# A nanobody against a 3D domain-containing protein

The target is a 3D domain-containing protein from Candidatus Epulonipiscium sp.

Target sequence: MVSSQITGEKLIQEAQNKIIERGTKSKNEIDGYTYAKALNVKATGYTPYDPGCNGITATGTQAKKGVIAVDPNVIPLGTKVYIPGYGKAVAEDVGGAIKGNKIDLCYTSKAEAYGWGVRNVTVYILND

Starting nanobody, numbered sequentially along the chain: EVQLVESGGGLVQAGGSLRLSCVASGINIEDDTLAWYRQPPGNERDWVATILTKGTKYADSVKGRFTVSRDNAKNTLYLQMNSLEPEDTATYYCWDFDVKIWGQGTLVTVSS

This is the structural model for those sequences.
């Protein structure tokens, strides 16, 4: 171990950071968010302007980017989540084709929804 | 043919109660997510309440006064409306999120 007093303090801080990271490795964290659990799902995209849609979610909010449709038996409505590649979202909507480990990401245009396509993603259920 | 048919609307004085029914045919609504919406005269359709397989959600303006329920044996969604106010005047529609169909609506008029 090569240390002056300043180098020793830096190494101690790095070791403390490593210990905090190991201690917080059991504490679930992704991209600066803490999360309770993670789910692997198939994610598609939709718009509130699809045929038959009324633009209002199953919980009465406006359907817009940041809203996802879920199976409420898997992800309860009202649940706050983080989805890498989409962002923070709230489970506010449902659909007949959205059952099990499948979600639908709300976009405000068909170009965005089609650009998402179909992807397997991880949904991180956020704390608080 | 798949249909949702609302009934039970009418004229009622403020402070009164009504129970609306939405009878489904051609589908089984047992596991569906269903909702009530309303459209006040000259306004956009507003969300009222949603019933899930587990739990219910209500708009703030109706919470504590309205109760949504379902009877799977009768394939029917209900909206019990108590302590009605003139602002509750609207055509009430049921909606099935799973098959994306509307009922034709039932008019509720609440007089002062």
């Amino acid at each position: 171990m090569v240390s002056s007093q300043i180098t020793g303090e830096k190494l101690i801080q790095e070791a403390q950071n490593k210990i905090i990271e190991r201690g917080t490795k059991s504490k679930n964290e992704i991209d600066g968010y803490t999360y309770a659990k993670a789910l692997n799902v198939k994610a598609t995209g939709y718009t509130p302007y699809d045929p038959g849609c009324n633009g209002i979610t199953a919980t009465g909010t406006q359907a817009k980017k940041g809203v996802i449709a879920v199976d409420p038996n898997v992800i309860p409505l009202g649940t706050k989540v983080y989805i890498p590649g989409y962002g923070k979202a709230v489970a506010e909507d449902v659909g007949g084709a959205i059952k099990g480990n499948k979600i639908d990401l709300c976009y405000t245009s068909k170009a965005e929804a089609y650009g998402w396509g179909v992807r397997n993603v991880t949904v991180y259920i956020l704390n608080d | 043919e798949v249909q949702l048919v609302e009934s039970g609307g009418g004229l009622v004085q403020a402070g009164g109660s009504l129970r609306l029914s939405c009878v489904a045919s051609g589908i089984n609504i047992e596991d569906d997510t269903l909702a009530w919406y309303r459209q006040p005269p000259g306004n956009e359709r507003d969300w009222v309440a949603t019933i899930l397989t587990k739990g219910t959600k209500y708009a703030d303006s109706v919470k504590g006064r309205f109760t949504v329920s379902r009877d799977n044996a009768k394939n029917t969604l209900y909206l019990q409306m108590n302590s009605l106010e003139p602002e509750d005047t609207a055509t009430y529609y049921c909606w099935d999120f799973d098959v994306k169909i509307w009922g034709q609506g039932t008019l509720v008029t609440v007089s002062s």

All structures and binding outcomes here are computational predictions, and none has been tested in the lab.

## CDR2 and CDR3 at the target's A58

The first variant is T50I, in the binder's CDR2. T50 rests against the target's A58 and hydrogen bonds to its backbone. Predicted affinity is much lower than for the starting design, our initial baseline, and the variant finds no reliable binding pose. Isoleucine keeps threonine's branched shape but is larger and has no hydroxyl, so it probably leaves the backbone without its partner.

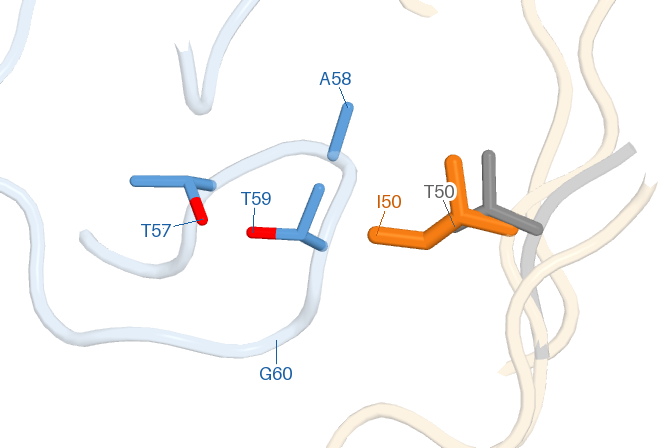
T50I laid onto the earlier design's pose near target T57, A58, T59 and G60, with the old side chain gray, the new one orange and target residues blue. Each close-up shows one of several predicted models, with close polar atoms joined by dashes; the text goes by what most predictions agree on, which may be fewer bonds.

F97Y adds a hydroxyl to a CDR3 ring that lies against the target's T57, A58 and V94. This swap is predicted to destabilize the complex severely, and the binder's placement becomes uncertain. The site may have little room for a polar group at the ring's tip.

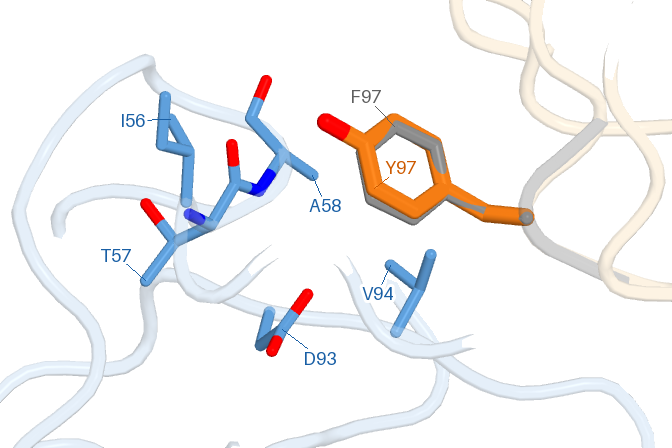
F97Y laid onto the earlier design's pose, with target I56, T57, A58, D93 and V94.

T50N replaces the threonine bonded to the target's A58 backbone with another polar residue. Predicted affinity falls sharply, and no convincing complex emerges. Asparagine can form hydrogen bonds, but its polar atoms sit farther out on a flat amide, so it likely cannot copy the hydroxyl's geometry.

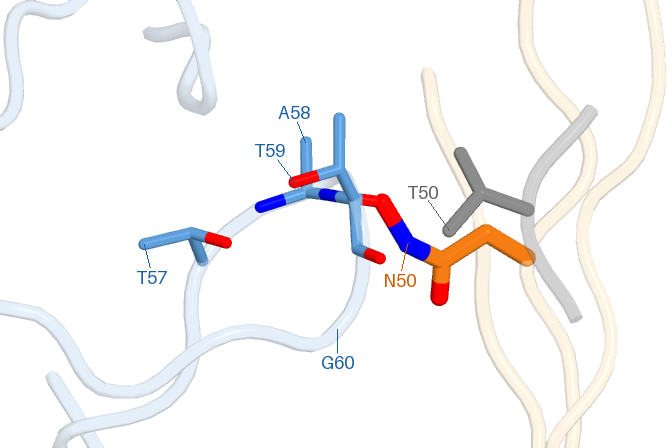
T50N beside target T57, A58, T59 and G60.

## The CDR3 flank near the target's G52

K100S shortens a CDR3 lysine that only grazes the target's P51 and C53. Predicted affinity is higher, and this variant becomes the baseline. S100 sits against the target's G52 and hydrogen bonds to its backbone, although a backbone hydrogen bond between binder D98 and target G96 disappears. Glycine leaves its main chain accessible, and a short hydroxyl side chain seems better placed to use it than a long, flexible lysine.

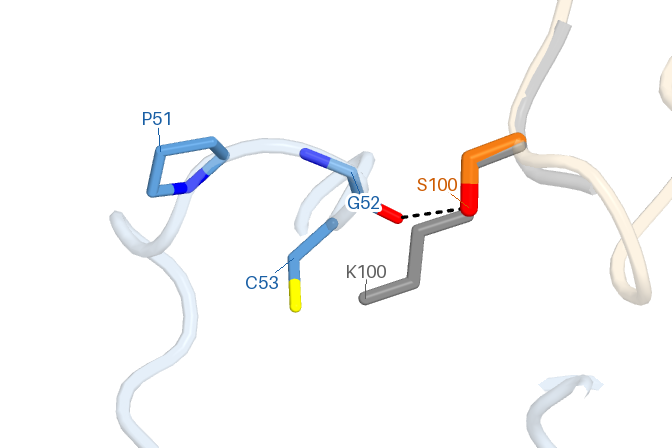
K100S with target P51, G52 and C53.

## Along the target's N54–T59 stretch

T50N comes up again, now alongside S100, and once more replaces the threonine that touches and bonds to the target's A58. It is predicted to destabilize the complex greatly, again without a dependable pose. The new hydrogen bond from CDR3 apparently cannot make up for the change in CDR2.

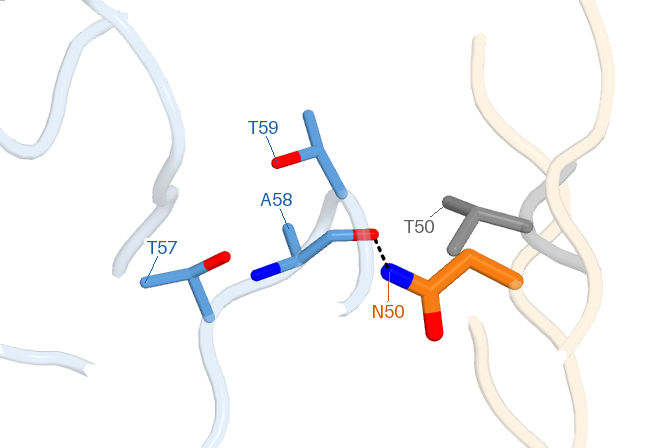
T50N on the S100 background, near target T57, A58 and T59.

F97V puts a small branched side chain in place of the ring that covers the target's T57, A58 and V94. Predicted affinity is far below the baseline's, and the binder has no clear docking position. Valine is hydrophobic too, but is probably too short to span those residues.

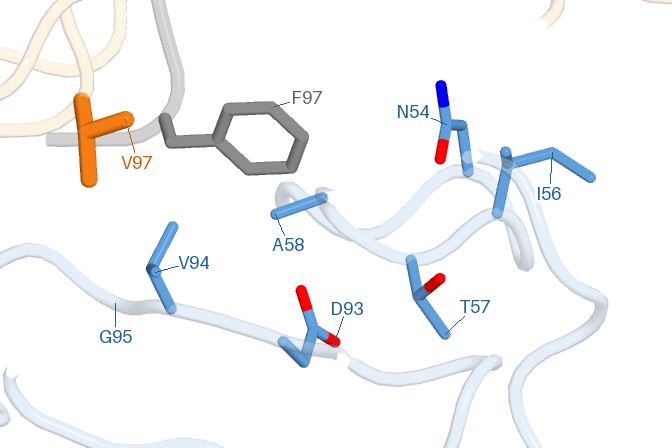
F97V among target N54, I56, T57, A58, D93, V94 and G95.

In CDR2, K57L changes a lysine that makes only glancing contact with the target's L77. The swap is predicted to stabilize the complex and joins K100S in the baseline. Binder L57 now leans on the target's T59. A moderately sized nonpolar side chain plausibly suits the neighborhood of a leucine and a threonine methyl group better than a charge does.

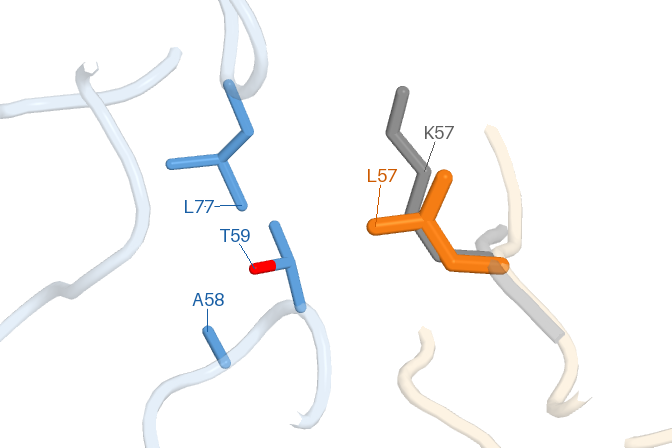
K57L with target A58, T59 and L77.

F97K introduces a flexible, charged side chain where the binder's ring meets the target's T57, A58 and V94. A large drop in predicted affinity follows, with no trustworthy pose. Lysine lacks the ring's broad face, and shielding its charge from water against this largely nonpolar patch is likely to be costly.

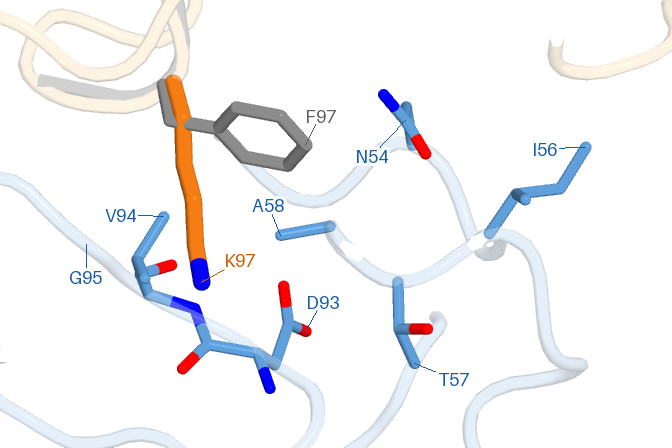
F97K laid onto the earlier design's pose, with target N54, I56, T57, A58, D93, V94 and G95.

W95G removes the whole side chain of a CDR3 tryptophan that presses on the target's N54. The complex is predicted to be much less stable, and its arrangement is left unresolved. Besides giving up that contact, glycine may loosen the base of CDR3, and this variant cannot separate the two effects.

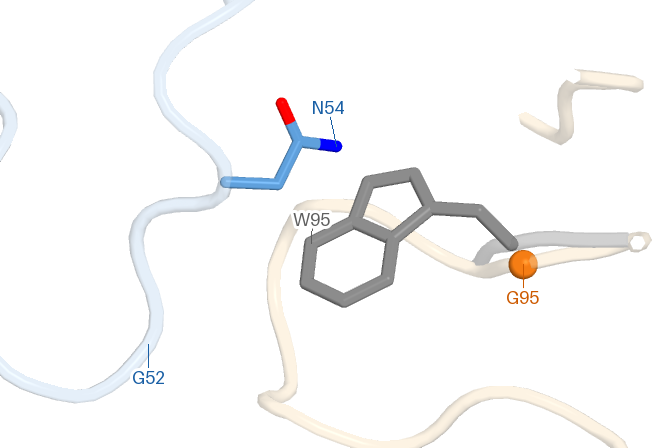
W95G laid onto the earlier design's pose, near target G52 and N54.

T50S takes just a methyl group from the threonine that rests on the target's A58 and bonds to its backbone. Predicted affinity is lower, though the loss is smaller than with isoleucine or asparagine. S50 keeps the hydrogen bond but loses the packing against A58. Together, these swaps suggest that a correctly placed hydroxyl matters most here and that the methyl adds a useful snug fit.

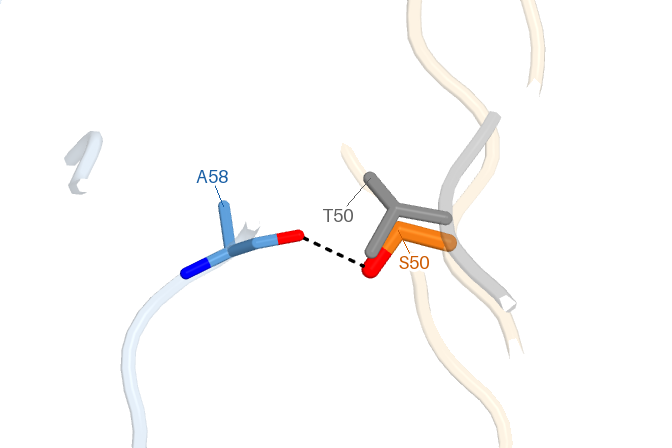
T50S next to target A58.

## CDR1 and CDR3 at the target's V94–K99 loop

T33Q lengthens a CDR1 residue that sits against the target's V94. This variant has higher predicted affinity and takes over as the baseline, carrying S100 and L57 with it. Q33 still touches V94, and the contact changes are elsewhere: binder W47 gains the target's A58 and binder L52 gains its P72, while binder L57 slips off T59. Glutamine's own contacts do not explain the gain, which may come from a small shift in how the nanobody sits.

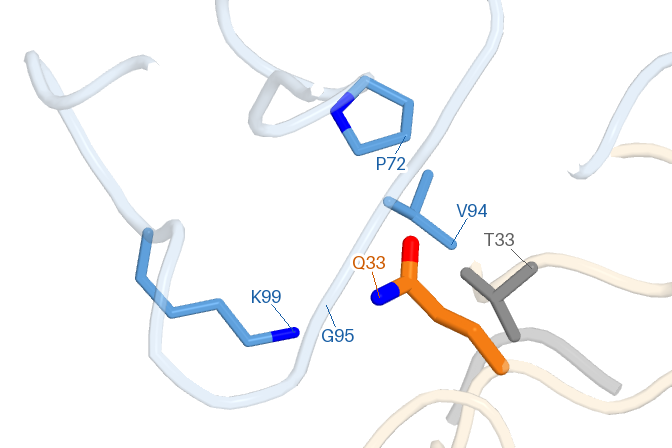
T33Q with target P72, V94, G95 and K99.

Q33F replaces that glutamine, still lying on the target's V94, with an aromatic ring. It is predicted to destabilize the complex, so Q33 stays. F33 reaches the target's P72 as well as V94, and binder Y37 picks up packing against target N54. The added contacts would not lead one to expect a loss. Perhaps a rigid, nonpolar ring fits this spot less comfortably than a flexible amide.

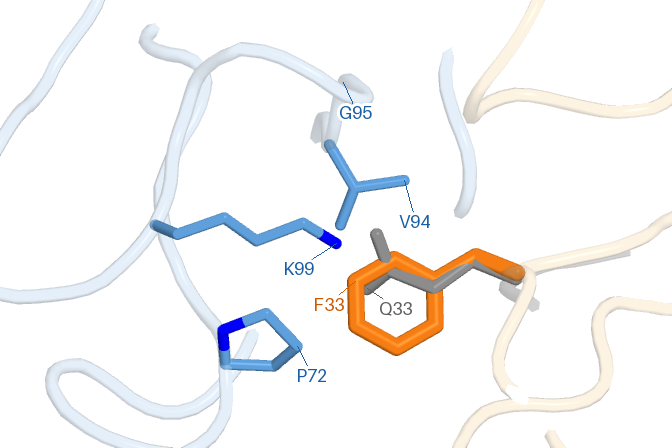
Q33F beside target P72, V94, G95 and K99.

D98Y changes the CDR3 aspartate that lies against the target's G96 and forms a salt bridge with its K99. Predicted affinity drops steeply. Y98 still touches G96, but a neutral side chain cannot keep the salt bridge. Farther away, binder Y37 loses a hydrogen bond to the backbone of target T57, binder F97 loses contact with that same threonine, and binder W47 leaves A58, although binder L57 regains T59. The charge pair may help hold the wider interface in position, though tyrosine's bulk could also be responsible.

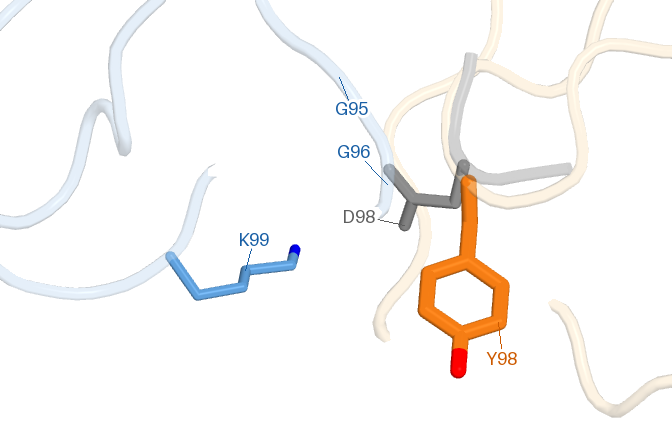
D98Y with target G95, G96 and K99.

Q33R places a long, positively charged side chain at the binder's CDR1 contact with the target's V94. The swap is predicted to destabilize the complex strongly, and no credible pose is found. The target's K99 is nearby, so repulsion between like charges is one possible cause, and crowding is another.

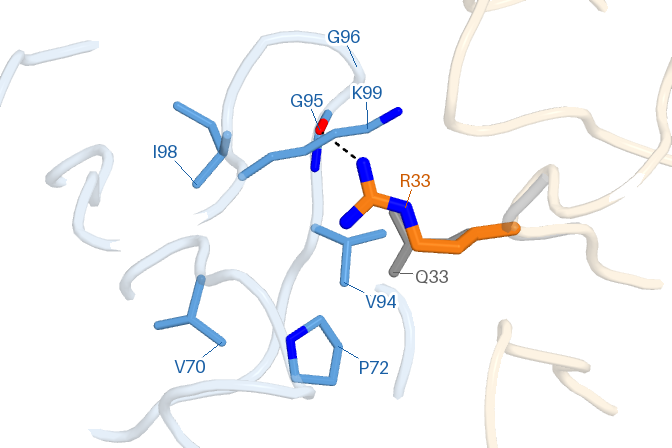
Q33R among target V70, P72, V94, G95, G96, I98 and K99.

Q33K brings a slimmer positive side chain to the same contact with the target's V94. Here too, predicted affinity is far lower and the binding mode is uncertain. That lysine and arginine behave alike points toward their shared charge. Of the residues tried at binder position 33, the neutral, polar glutamine fares best.

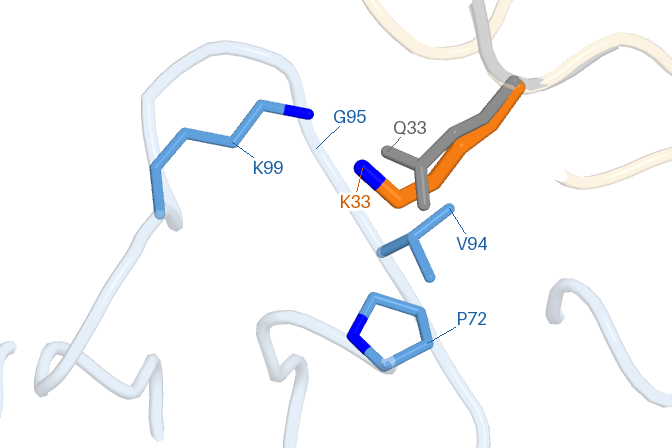
Q33K laid onto the earlier design's pose, near target P72, V94, G95 and K99.

## CDR3 and CDR2 beside the target's T57–T59

F97Y returns on the baseline containing Q33, L57 and S100, where the phenylalanine still spans the target's T57, A58 and V94. Predicted affinity is again much lower. This time there is a pose to inspect, in which Y97 keeps A58 and V94 but loses T57. The hydroxyl gains no hydrogen bond to the target and may push the ring out of its preferred position.

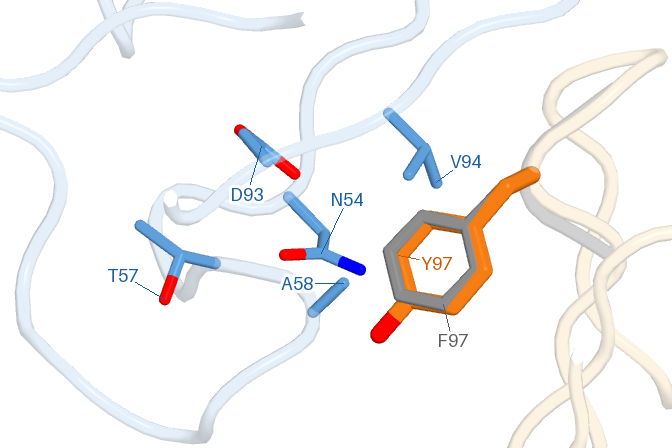
F97Y on the updated baseline, with target N54, T57, A58, D93 and V94.

F97L offers the same patch of target T57, A58 and V94 a sizable aliphatic side chain in place of the ring. It is predicted to destabilize the complex by a wide margin. L97 holds on to A58 and V94 but misses T57. Binder Y37 trades its hydrogen bond with target N54 for packing, binder W102 leaves N54, and binder S100 loses its bond to target G52. The backbone bond between binder D98 and target G96 returns, evidently without compensating. Phenylalanine's exact size and flat shape seem to help position its neighbors.

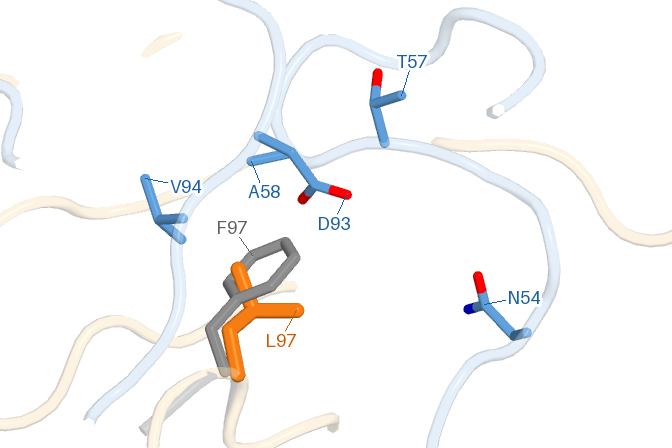
F97L with target N54, T57, A58, D93 and V94.

L57F enlarges a CDR2 leucine that now only brushes the target's A58, T59 and L77. Predicted affinity is far lower than the baseline's. F57 does settle against L77, but binder T53 loses its hydrogen bond to the target's N73. The ring may displace CDR2 as it makes room for itself, a sign that a loosely packed position does not necessarily have space for more bulk.

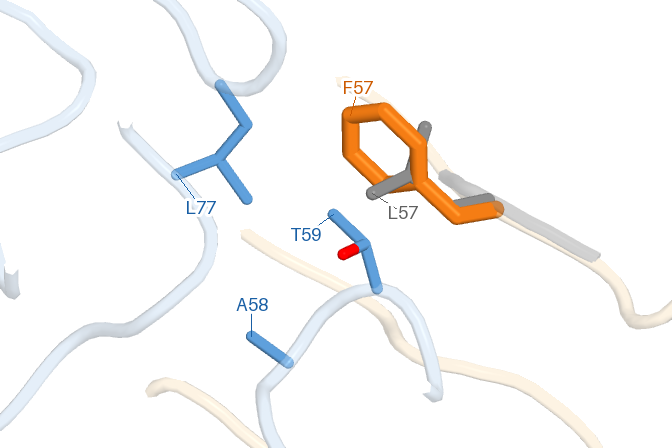
L57F beside target A58, T59 and L77.

## The whole interface

The best design overall is T33Q + K57L + K100S. Its predicted affinity is much higher than the starting nanobody's, and its interface is modelled with confidence.

Final sequence: EVQLVESGGGLVQAGGSLRLSCVASGINIEDDQLAWYRQPPGNERDWVATILTKGTLYADSVKGRFTVSRDNAKNTLYLQMNSLEPEDTATYYCWDFDVSIWGQGTLVTVSS

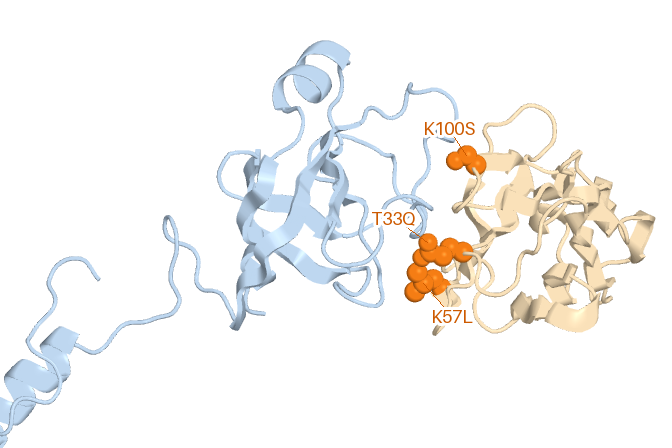
The final complex, with the target pale blue, the binder pale orange and side chains that differ from the start as orange spheres.

## What this target wants from a binder

The target presents a surface of loops with accessible backbone, and the predictions favor side chains that fit it closely. At its A58, they favor threonine at binder position 50, supplying both a hydroxyl and a methyl. Across its T57, A58 and V94, they favor phenylalanine at binder position 97. Tryptophan at binder position 95 covers the target's N54, and aspartate at 98 pairs with the target's K99, though each was compared with only one alternative.

Around these, the predictions favor a small hydroxyl side chain at binder position 100 for the target's G52 backbone, a neutral glutamine at 33 beside V94, and a medium-sized hydrophobic leucine at 57.

Other modelled contacts were never varied. In the binder's framework, Y37 hydrogen bonds to target N54 and the backbone of I56 and T57, W47 covers target A58 through G60, and W102 rests on N54. In CDR2, L52 touches the target's P72 and L77, and T53 bonds to its N73.

The predictions argue against positive charge at binder positions 33 and 97, aromatic rings at 33, 57 and 98, and stripping the side chain from 95. They also disfavor even conservative swaps of T50 and F97, where similar chemistry appears to be no substitute for the matching shape.